# Shaping a nanobody to ribonuclease P protein component 4

How does a small protein grip a surface that is both positively charged and greasy? This site on ribonuclease P protein component 4, from a Candidatus Aenigmatarchaeota archaeon, mixes arginines and lysines with hydrophobic side chains and exposed backbone. A nanobody has to accommodate all three with its binding loops, CDR1, CDR2 and CDR3.

Target sequence: MSEHFFPSVESIREIAQERMRILFNLAREEFHKNPKRARRYVELIRKISMKNKVRIPLEIRRFICRKCNSLLVPASTLRVRVKEKKYVVYQCLNCGFKRRFQIKTKQKS

Starting nanobody: QVQLVESGGGLVQAGGSLRLSCAASGSIFFLSDLGWYRQAPGKQRELVATIAIFGRTKYADSVKGRFTISRDNAKNTVYLQMNSLKPEDTAVYYCRHTLRTDDGTLDYWGQGTQVTVSS

Co-folded model of the target and the binder:
């Protein structure tokens, strides 16, 4: 039955995203002790996202490298630099991929 | 420079609840550790609660079990839910935004919001 609306669609999304958050926390906790297990947790996050067709929450997705899917961990696989007091460059140290975020420094009311 | 705007303070009776909000400007919020500090008259500013970029929280012993810090990276906002308020909680509450970088730490503070708990 291809229903137009099931109340469970939002529940499936919420459950999947909560599972991804749990796995992300586990990956971070295990990263330094057991990096292979941490990688398995990241792989599970991606599998849950693909299987359920639910996007990885932004707060998690920003800490998974867009190029190589490495877990981005500050002071390890993630470098964060401030340039010219104007923007932050963050860089995956596994593959070199960089992104820039502007520091909002001059805001008029 | 990041601007931080606190809201949600006010006068409340002992036993009551308040929810503080701190909205930050800019797209770097998600890379920052966030915290709430408070300063009562005649006292030094003290830590109330922190929440790390990945969500790990810490609380001062005096508020543990009564206060809950949380963050919403989509709204660039950190919250402090304050339950079971006591007159001792009366203070100006400040949010703190800390960006840790390979070049050092950048700290930003809000202007503060007054919380007054009457007996």
């Amino acid at each position: 039955m291809s229903e137009h609306f099931f109340p469970s669609v939002e529940s499936i999304r919420e459950i999947a995203q909560e599972r991804m958050r749990i796995l992300f926390n586990l990956a971070r906790e295990e990263f330094h002790k057991n990096p292979k297990r941490a990688r398995r947790y990241v792989e599970l996050i991606r599998k849950i996202s693909m299987k359920n067709k639910v996007r990885i929450p932004l707060e998690i997705r920003r800490f998974i490298c867009r190029k190589c899917n490495s877990l981005l961990v500050p002071a390890s696989t993630l470098r964060v630099r401030v340039k010219e007091k104007k923007y932050v460059v963050y860089q995956c140290l596994n593959c070199g991929f960089k992104r820039r975020f502007q520091i909002k420094t001059k805001q008029k009311s | 420079q990041v601007q931080l705007v606190e809201s949600g303070g006010g006068l409340v009776q002992a036993g009551g609840s308040l929810r503080l909000s701190c909205a930050a400007s800019g797209s770097i919020f998600f890379l920052s550790d966030l915290g709430w500090y408070r300063q009562a008259p005649g006292k030094q500013r003290e830590l109330v609660a922190t929440i790390a970029i990945f969500g790990r929280t810490k609380y001062a012993d005096s508020v543990k079990g009564r206060f809950t810090i949380s963050r919403d990276n989509a709204k660039n906002t950190v919250y402090l839910q304050m339950n079971s308020l006591k007159p001792e909680d009366t203070a100006v509450y400040y949010c703190r935004h800390t960006l840790r970088t390979d070049d050092g730490t950048l700290d930003y503070w809000g202007q503060g919001t007054q919380v007054t708990v009457s007996s």

All structures and binding outcomes here are computed, not measured. Residues are numbered sequentially along each chain, without an antibody numbering scheme. Every substitution is in the nanobody, and each variant is compared with the template, the best design up to that point.

## Position 31 and the surrounding loops

If aspartate stood in place of Leu31, would binding suffer? Yes, it is predicted to weaken. This CDR1 leucine rests against the target's Phe63, and with aspartate the complex cannot be modelled reliably. Losing a hydrophobic contact may be the cost in this setting. The starting design remains the template.

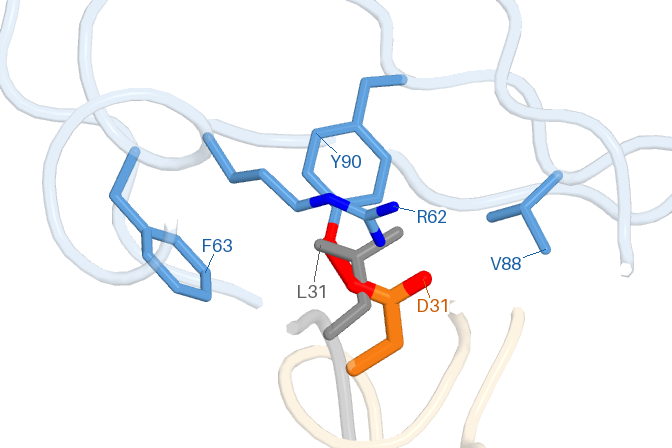
Aspartate in place of Leu31 near the target's Arg62, Phe63, Val88 and Tyr90, with the old side chain gray, the new one orange and target residues blue. Each close-up shows one of several predicted models, with close polar atoms joined by dashes; the discussion ignores those that don't recur across predictions.

Is aspartate in place of Leu31 likely to be harmful alongside isoleucine in place of Phe54, glycine in place of Thr101 and glutamate in place of Asp102? No, the set is likely beneficial. Asp31 now forms a salt bridge with the target's Arg62 and a hydrogen bond with Tyr90. In CDR2, Ile54 keeps much of phenylalanine's contact but leaves the target's Phe24. In CDR3, Gly101 only grazes the strand that threonine lay against, while Glu102 preserves the salt bridge to Arg79 and the backbone bond to Val80.

The nanobody's Ser27 also gains hydrogen bonds to the target's Lys104, and its Phe30 moves off Arg62 and Phe63. No single substitution can take the credit, but the effect of Asp31 evidently depends on its company. All four enter the template.

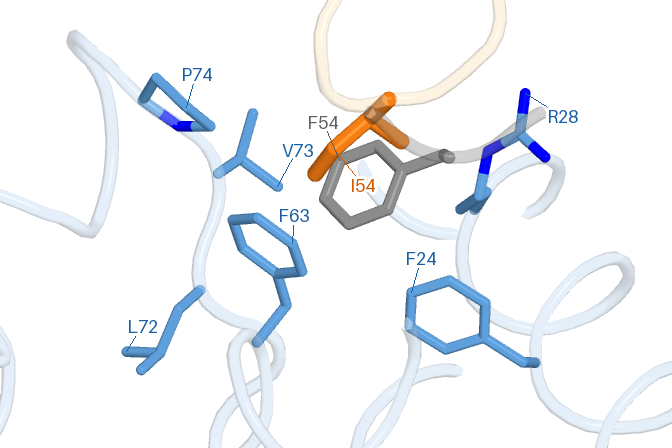
Isoleucine in place of Phe54, with the target's Phe24, Arg28, Phe63, Leu72, Val73 and Pro74.

## The CDR1 loop

Aspartate in place of Gly26: good idea or bad idea? Bad idea; predicted binding drops sharply. The glycine lightly brushes the target's Lys104, Thr105 and Lys106, and the variant has no dependable modelled position. Nearby lysines might seem to invite an acid, but the loop may need glycine's small size or backbone freedom.

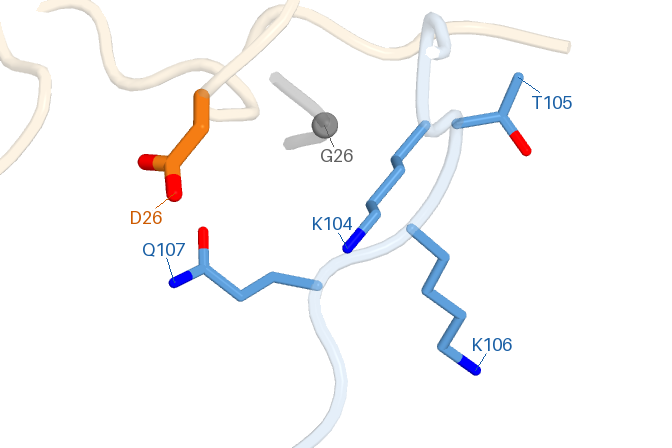
Aspartate in place of Gly26, laid onto the template's pose beside the target's Lys104, Thr105, Lys106 and Gln107.

What is the verdict on valine in place of Phe30? Favorable: stronger predicted binding. Both side chains lie against the target's helical Leu58 and Glu59, so the differences appear elsewhere. Asp31 adds close contact with the target's Arg62 and Phe101. The backbone of Ile54 gains a hydrogen bond to Arg28, although its side chain leaves Phe63 and Pro74. The smaller residue may let the loops settle better, and Val30 joins the template.

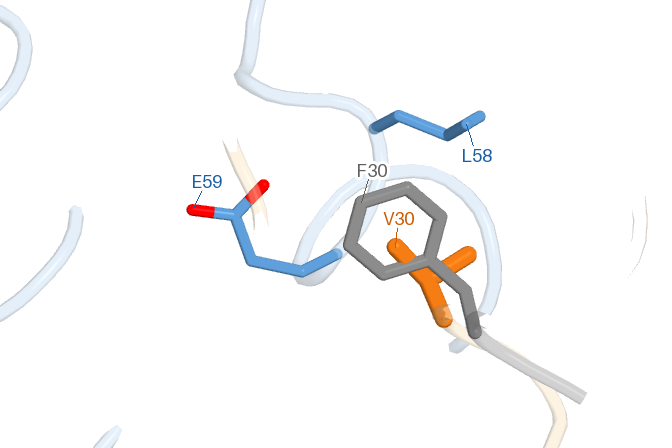
Valine in place of Phe30, with the target's Leu58 and Glu59.

## CDR3 and its partner loops

Does histidine in place of Arg100 leave binding intact? No, it is predicted to impair binding severely. This CDR3 arginine makes only glancing contact with the target's Val80, yet the variant yields no trustworthy complex. The contacts do not explain the loss; arginine may support the loop's own shape.

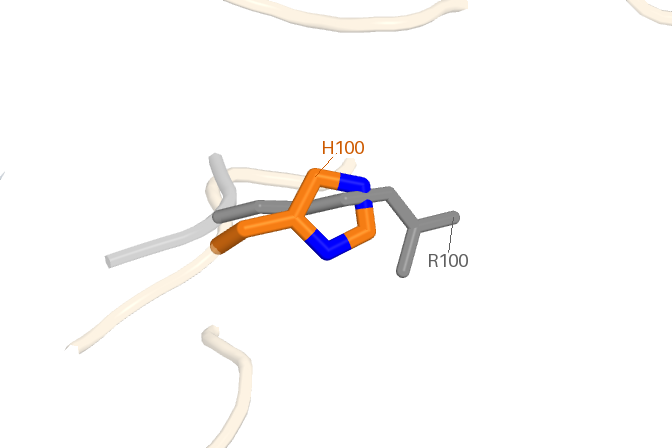
Histidine in place of Arg100, laid onto the template's pose, with no target residue close enough to draw.

With serine in place of Asp31, leucine in place of Ile54, serine in place of Asp103 and arginine in place of Leu106, would binding suffer? Yes, heavily, by prediction, and no convincing arrangement emerges. The set removes the acids that pair with the target's Arg62 and Lys83. It also puts a positive charge where leucine meets the target's Val82 and Lys85. Any of these could matter, as could reshaping position 54.

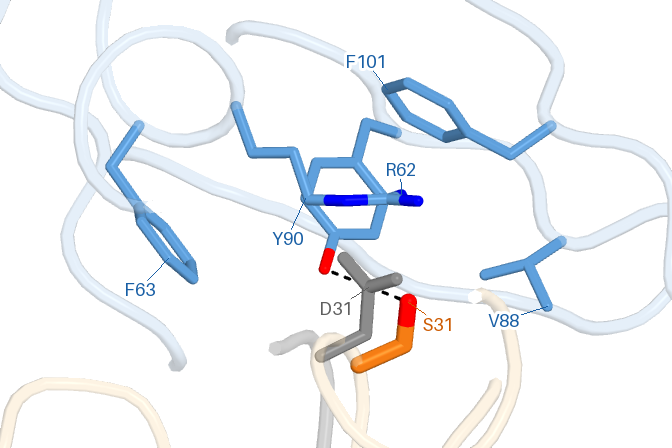
Serine in place of Asp31, with the target's Arg62, Phe63, Val88, Tyr90 and Phe101.

Is it likely to be harmful to put methionine in place of Leu99, isoleucine in place of Gly101, glycine in place of Asp103 and methionine in place of Leu106? Yes, likely very harmful. In the template, the two leucines cover the target's Val88, Val82 and Lys85, Gly101 sits lightly by Val80 and Val82, and Asp103 pairs with Lys83. The variant cannot be placed with confidence, and the four CDR3 changes cannot be judged separately.

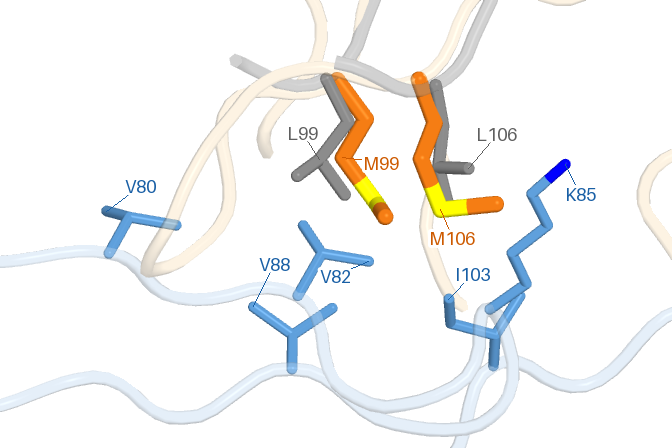
Methionine in place of both Leu106 and Leu99, laid onto the template's pose near the target's Val80, Val82, Lys85, Val88 and Ile103.

Glycine in place of Leu106, on its own: good idea or bad idea? Bad idea; expected affinity falls steeply, and the modelled docking becomes uncertain. Glycine has no side chain to cover the target's Val82 and Lys85, and it may also loosen CDR3.

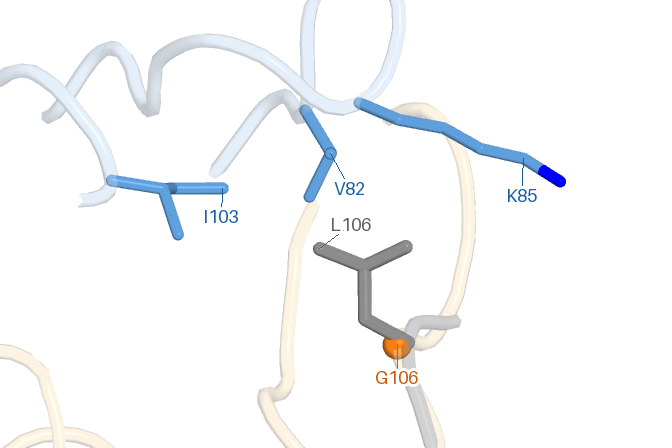
Glycine in place of Leu106, laid onto the template's pose near the target's Val82, Lys85 and Ile103.

What is the verdict on phenylalanine in place of Val30, leucine in place of Asp31, phenylalanine in place of Ile54 and threonine in place of Glu102? Unfavorable: weaker predicted binding. The restored rings regain their hydrophobic contacts, both reaching the target's Phe63. However, Leu31 loses the bonds to Arg62 and Tyr90, Thr102 keeps only the backbone bond to Val80, and Ser27 lets go of Lys104. The added hydrophobic contact apparently does not repay the polar losses.

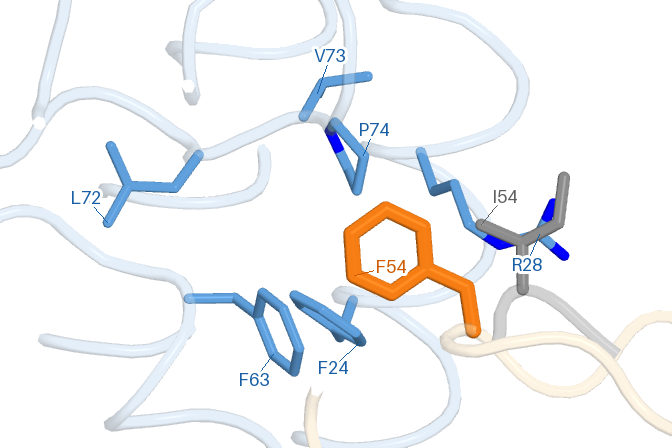
Phenylalanine in place of Ile54, with the target's Phe24, Arg28, Phe63, Leu72, Val73 and Pro74.

Does asparagine in place of Leu106 leave binding intact? No, the predicted loss is large, with no reliable bound structure. Asparagine is close to leucine in size but polar. Together with the glycine result, this suggests that the target's Val82 and the hydrocarbon stem of Lys85 need a hydrophobic partner.

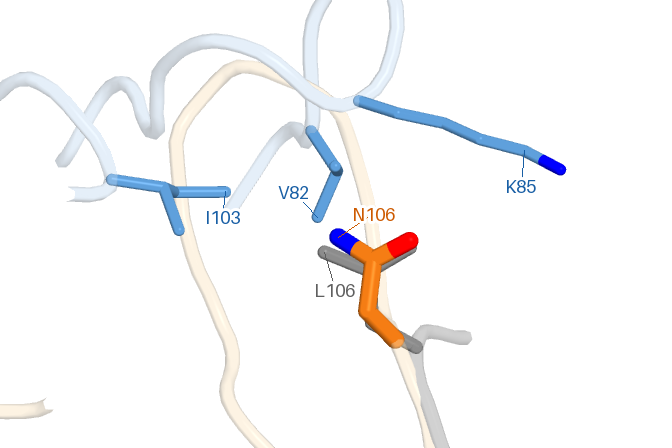
Asparagine in place of Leu106, laid onto the template's pose near the target's Val82, Lys85 and Ile103.

With methionine in place of Ile53, isoleucine in place of Leu99, lysine in place of Arg100 and arginine in place of Asp103, would binding suffer? Yes, the computed decline is large. Met53 keeps the target's Phe63 and adds Pro74, but Ile99 only skims Val88 and Lys100 finds no lasting partner. Arg103 bonds to Val82 through its backbone while losing the salt bridge to Lys83. A positive charge beside the target's Arg81 and Lys83 is a plausible culprit, though it is not tested alone.

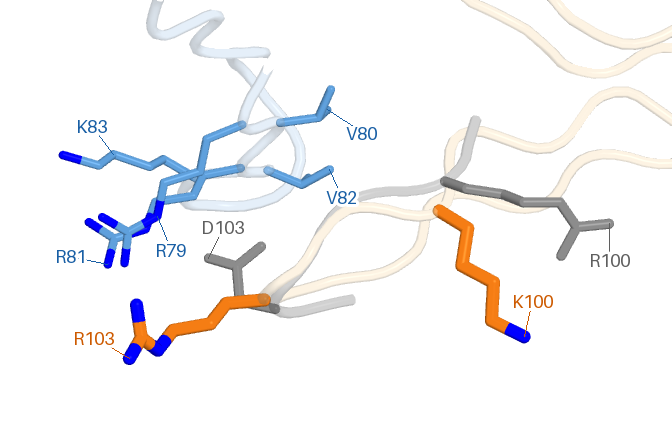
Arginine in place of Asp103 and lysine in place of Arg100, with the target's strand from Arg79 to Lys83.

## Along the target's strands

Is methionine in place of Ile28 likely to be harmful? No, likely neutral. The CDR1 isoleucine touches the target's Ile103, and methionine also reaches Val88 and Phe101. Meanwhile Leu99 gains contact with Val82, and Asp31 loses it with Phe101. The wider reach brings no clear benefit, so the template keeps Ile28.

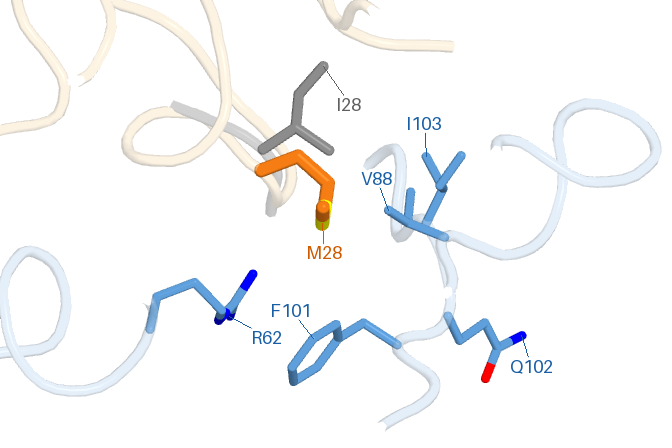
Methionine in place of Ile28, with the target's Arg62, Val88, Phe101, Gln102 and Ile103.

Asparagine in place of Ser27: good idea or bad idea? Good idea; predicted affinity rises. Asparagine retains serine's hydrogen bonds to the target backbone at Gln102 and Lys104. It adds contact with Ile103, and its own backbone bonds to Arg62. Tying these two parts of the target together seems to outweigh the contacts lost by Asp31 with Phe101 and Leu99 with Val88. Asn27 enters the template.

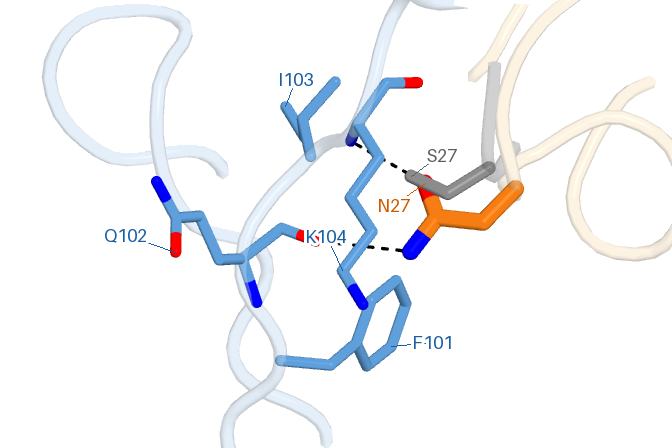
Asparagine in place of Ser27, with the target's Phe101, Gln102, Ile103 and Lys104.

What is the verdict on leucine in place of Glu102? Indifferent: no real change in predicted binding. The salt bridge to the target's Arg79 disappears, but leucine still lies along that arginine and keeps the backbone bond to Val80. The charge therefore seems dispensable here, perhaps because exposed salt bridges compete with water. The template keeps Glu102.

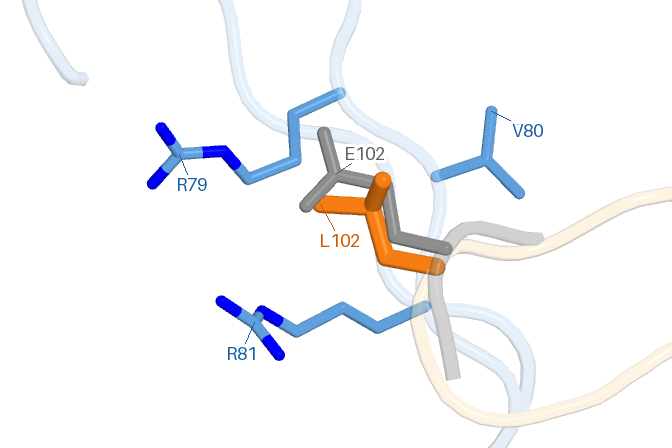
Leucine in place of Glu102, with the target's Arg79, Val80 and Arg81.

## Around the target's arginines

Do tyrosine in place of Asn27, glutamate in place of Asp31, asparagine in place of Gly55 and isoleucine in place of Arg100 leave binding intact? No, they are predicted to impair it greatly, and the model settles on no credible complex. Positions 27 and 31 both bond to the target's Arg62, and larger side chains could upset that geometry. Gly55 and Arg100 merely brush the target's Arg28 and Val80, respectively, but their replacements may also contribute.

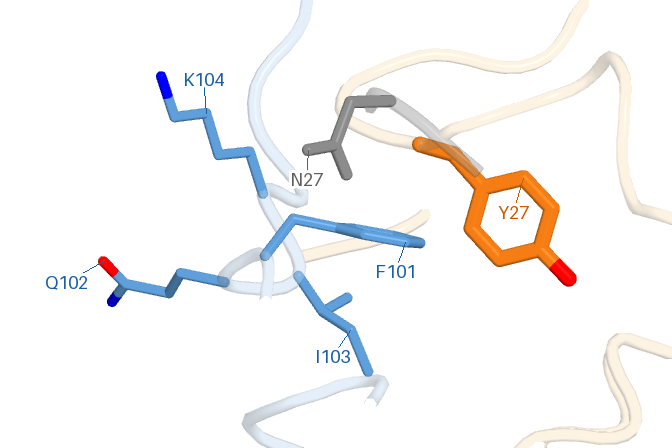
Tyrosine in place of Asn27, laid onto the template's pose near the target's Phe101, Gln102, Ile103 and Lys104.

If leucine stood in place of Asp31, would binding suffer? Yes, it is predicted to fall sharply. Leucine still touches the target's Arg62 and Tyr90 but can form neither the salt bridge nor the hydrogen bond. Asn27 also loses its bond to Arg62, while Leu99 regains Val88. The very exchange that hurts the starting design, leucine to aspartate, is thus favored here, probably because the surrounding loops now position the acid to meet its partners.

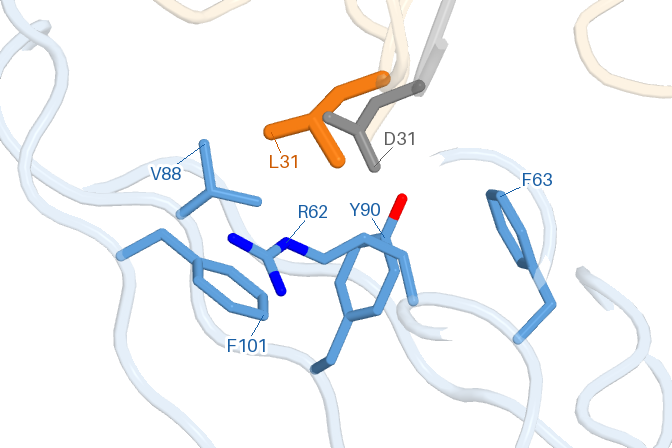
Leucine in place of Asp31, with the target's Arg62, Phe63, Val88, Tyr90 and Phe101.

## What this target wants from a binder

The best design overall carries Asn27, Val30, Asp31, Ile54, Gly101 and Glu102. It is predicted to bind far better than the starting nanobody, with a confidently modelled interface.

Final nanobody: QVQLVESGGGLVQAGGSLRLSCAASGNIFVDSDLGWYRQAPGKQRELVATIAIIGRTKYADSVKGRFTISRDNAKNTVYLQMNSLKPEDTAVYYCRHTLRGEDGTLDYWGQGTQVTVSS

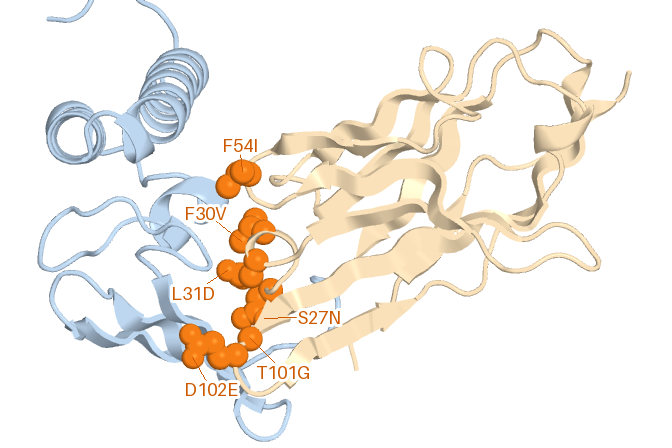
The whole final complex, with the target pale blue, the nanobody pale orange and the side chains that differ from the start as orange spheres.

In CDR1, the predictions favor a polar network around the target's Arg62. Asp31 pairs with Arg62 and Tyr90, given suitable surrounding loops, and Asn27 links Arg62 to the backbone at Gln102 and Lys104. Position 26 does better as glycine than aspartate, position 30 prefers valine to phenylalanine, and position 28 accepts isoleucine or methionine. In CDR2, Ile53 meets the target's Phe63 and Ile54 meets Arg28, though neither is tested alone.

In CDR3, the predictions favor hydrophobic Leu106 against the target's Val82 and Lys85, and Arg100 despite its scant contact. Position 102 holds a backbone bond to Val80 and does not need a charge. Asp103 suits the target's Arg81 and Lys83, although that evidence comes only from combined substitutions.

The changes to avoid, on these predictions, are removing the acid at 31 once its network has formed, putting glycine or a polar residue at 106, and assuming that lightly contacting positions such as 26 and 100 are free to vary.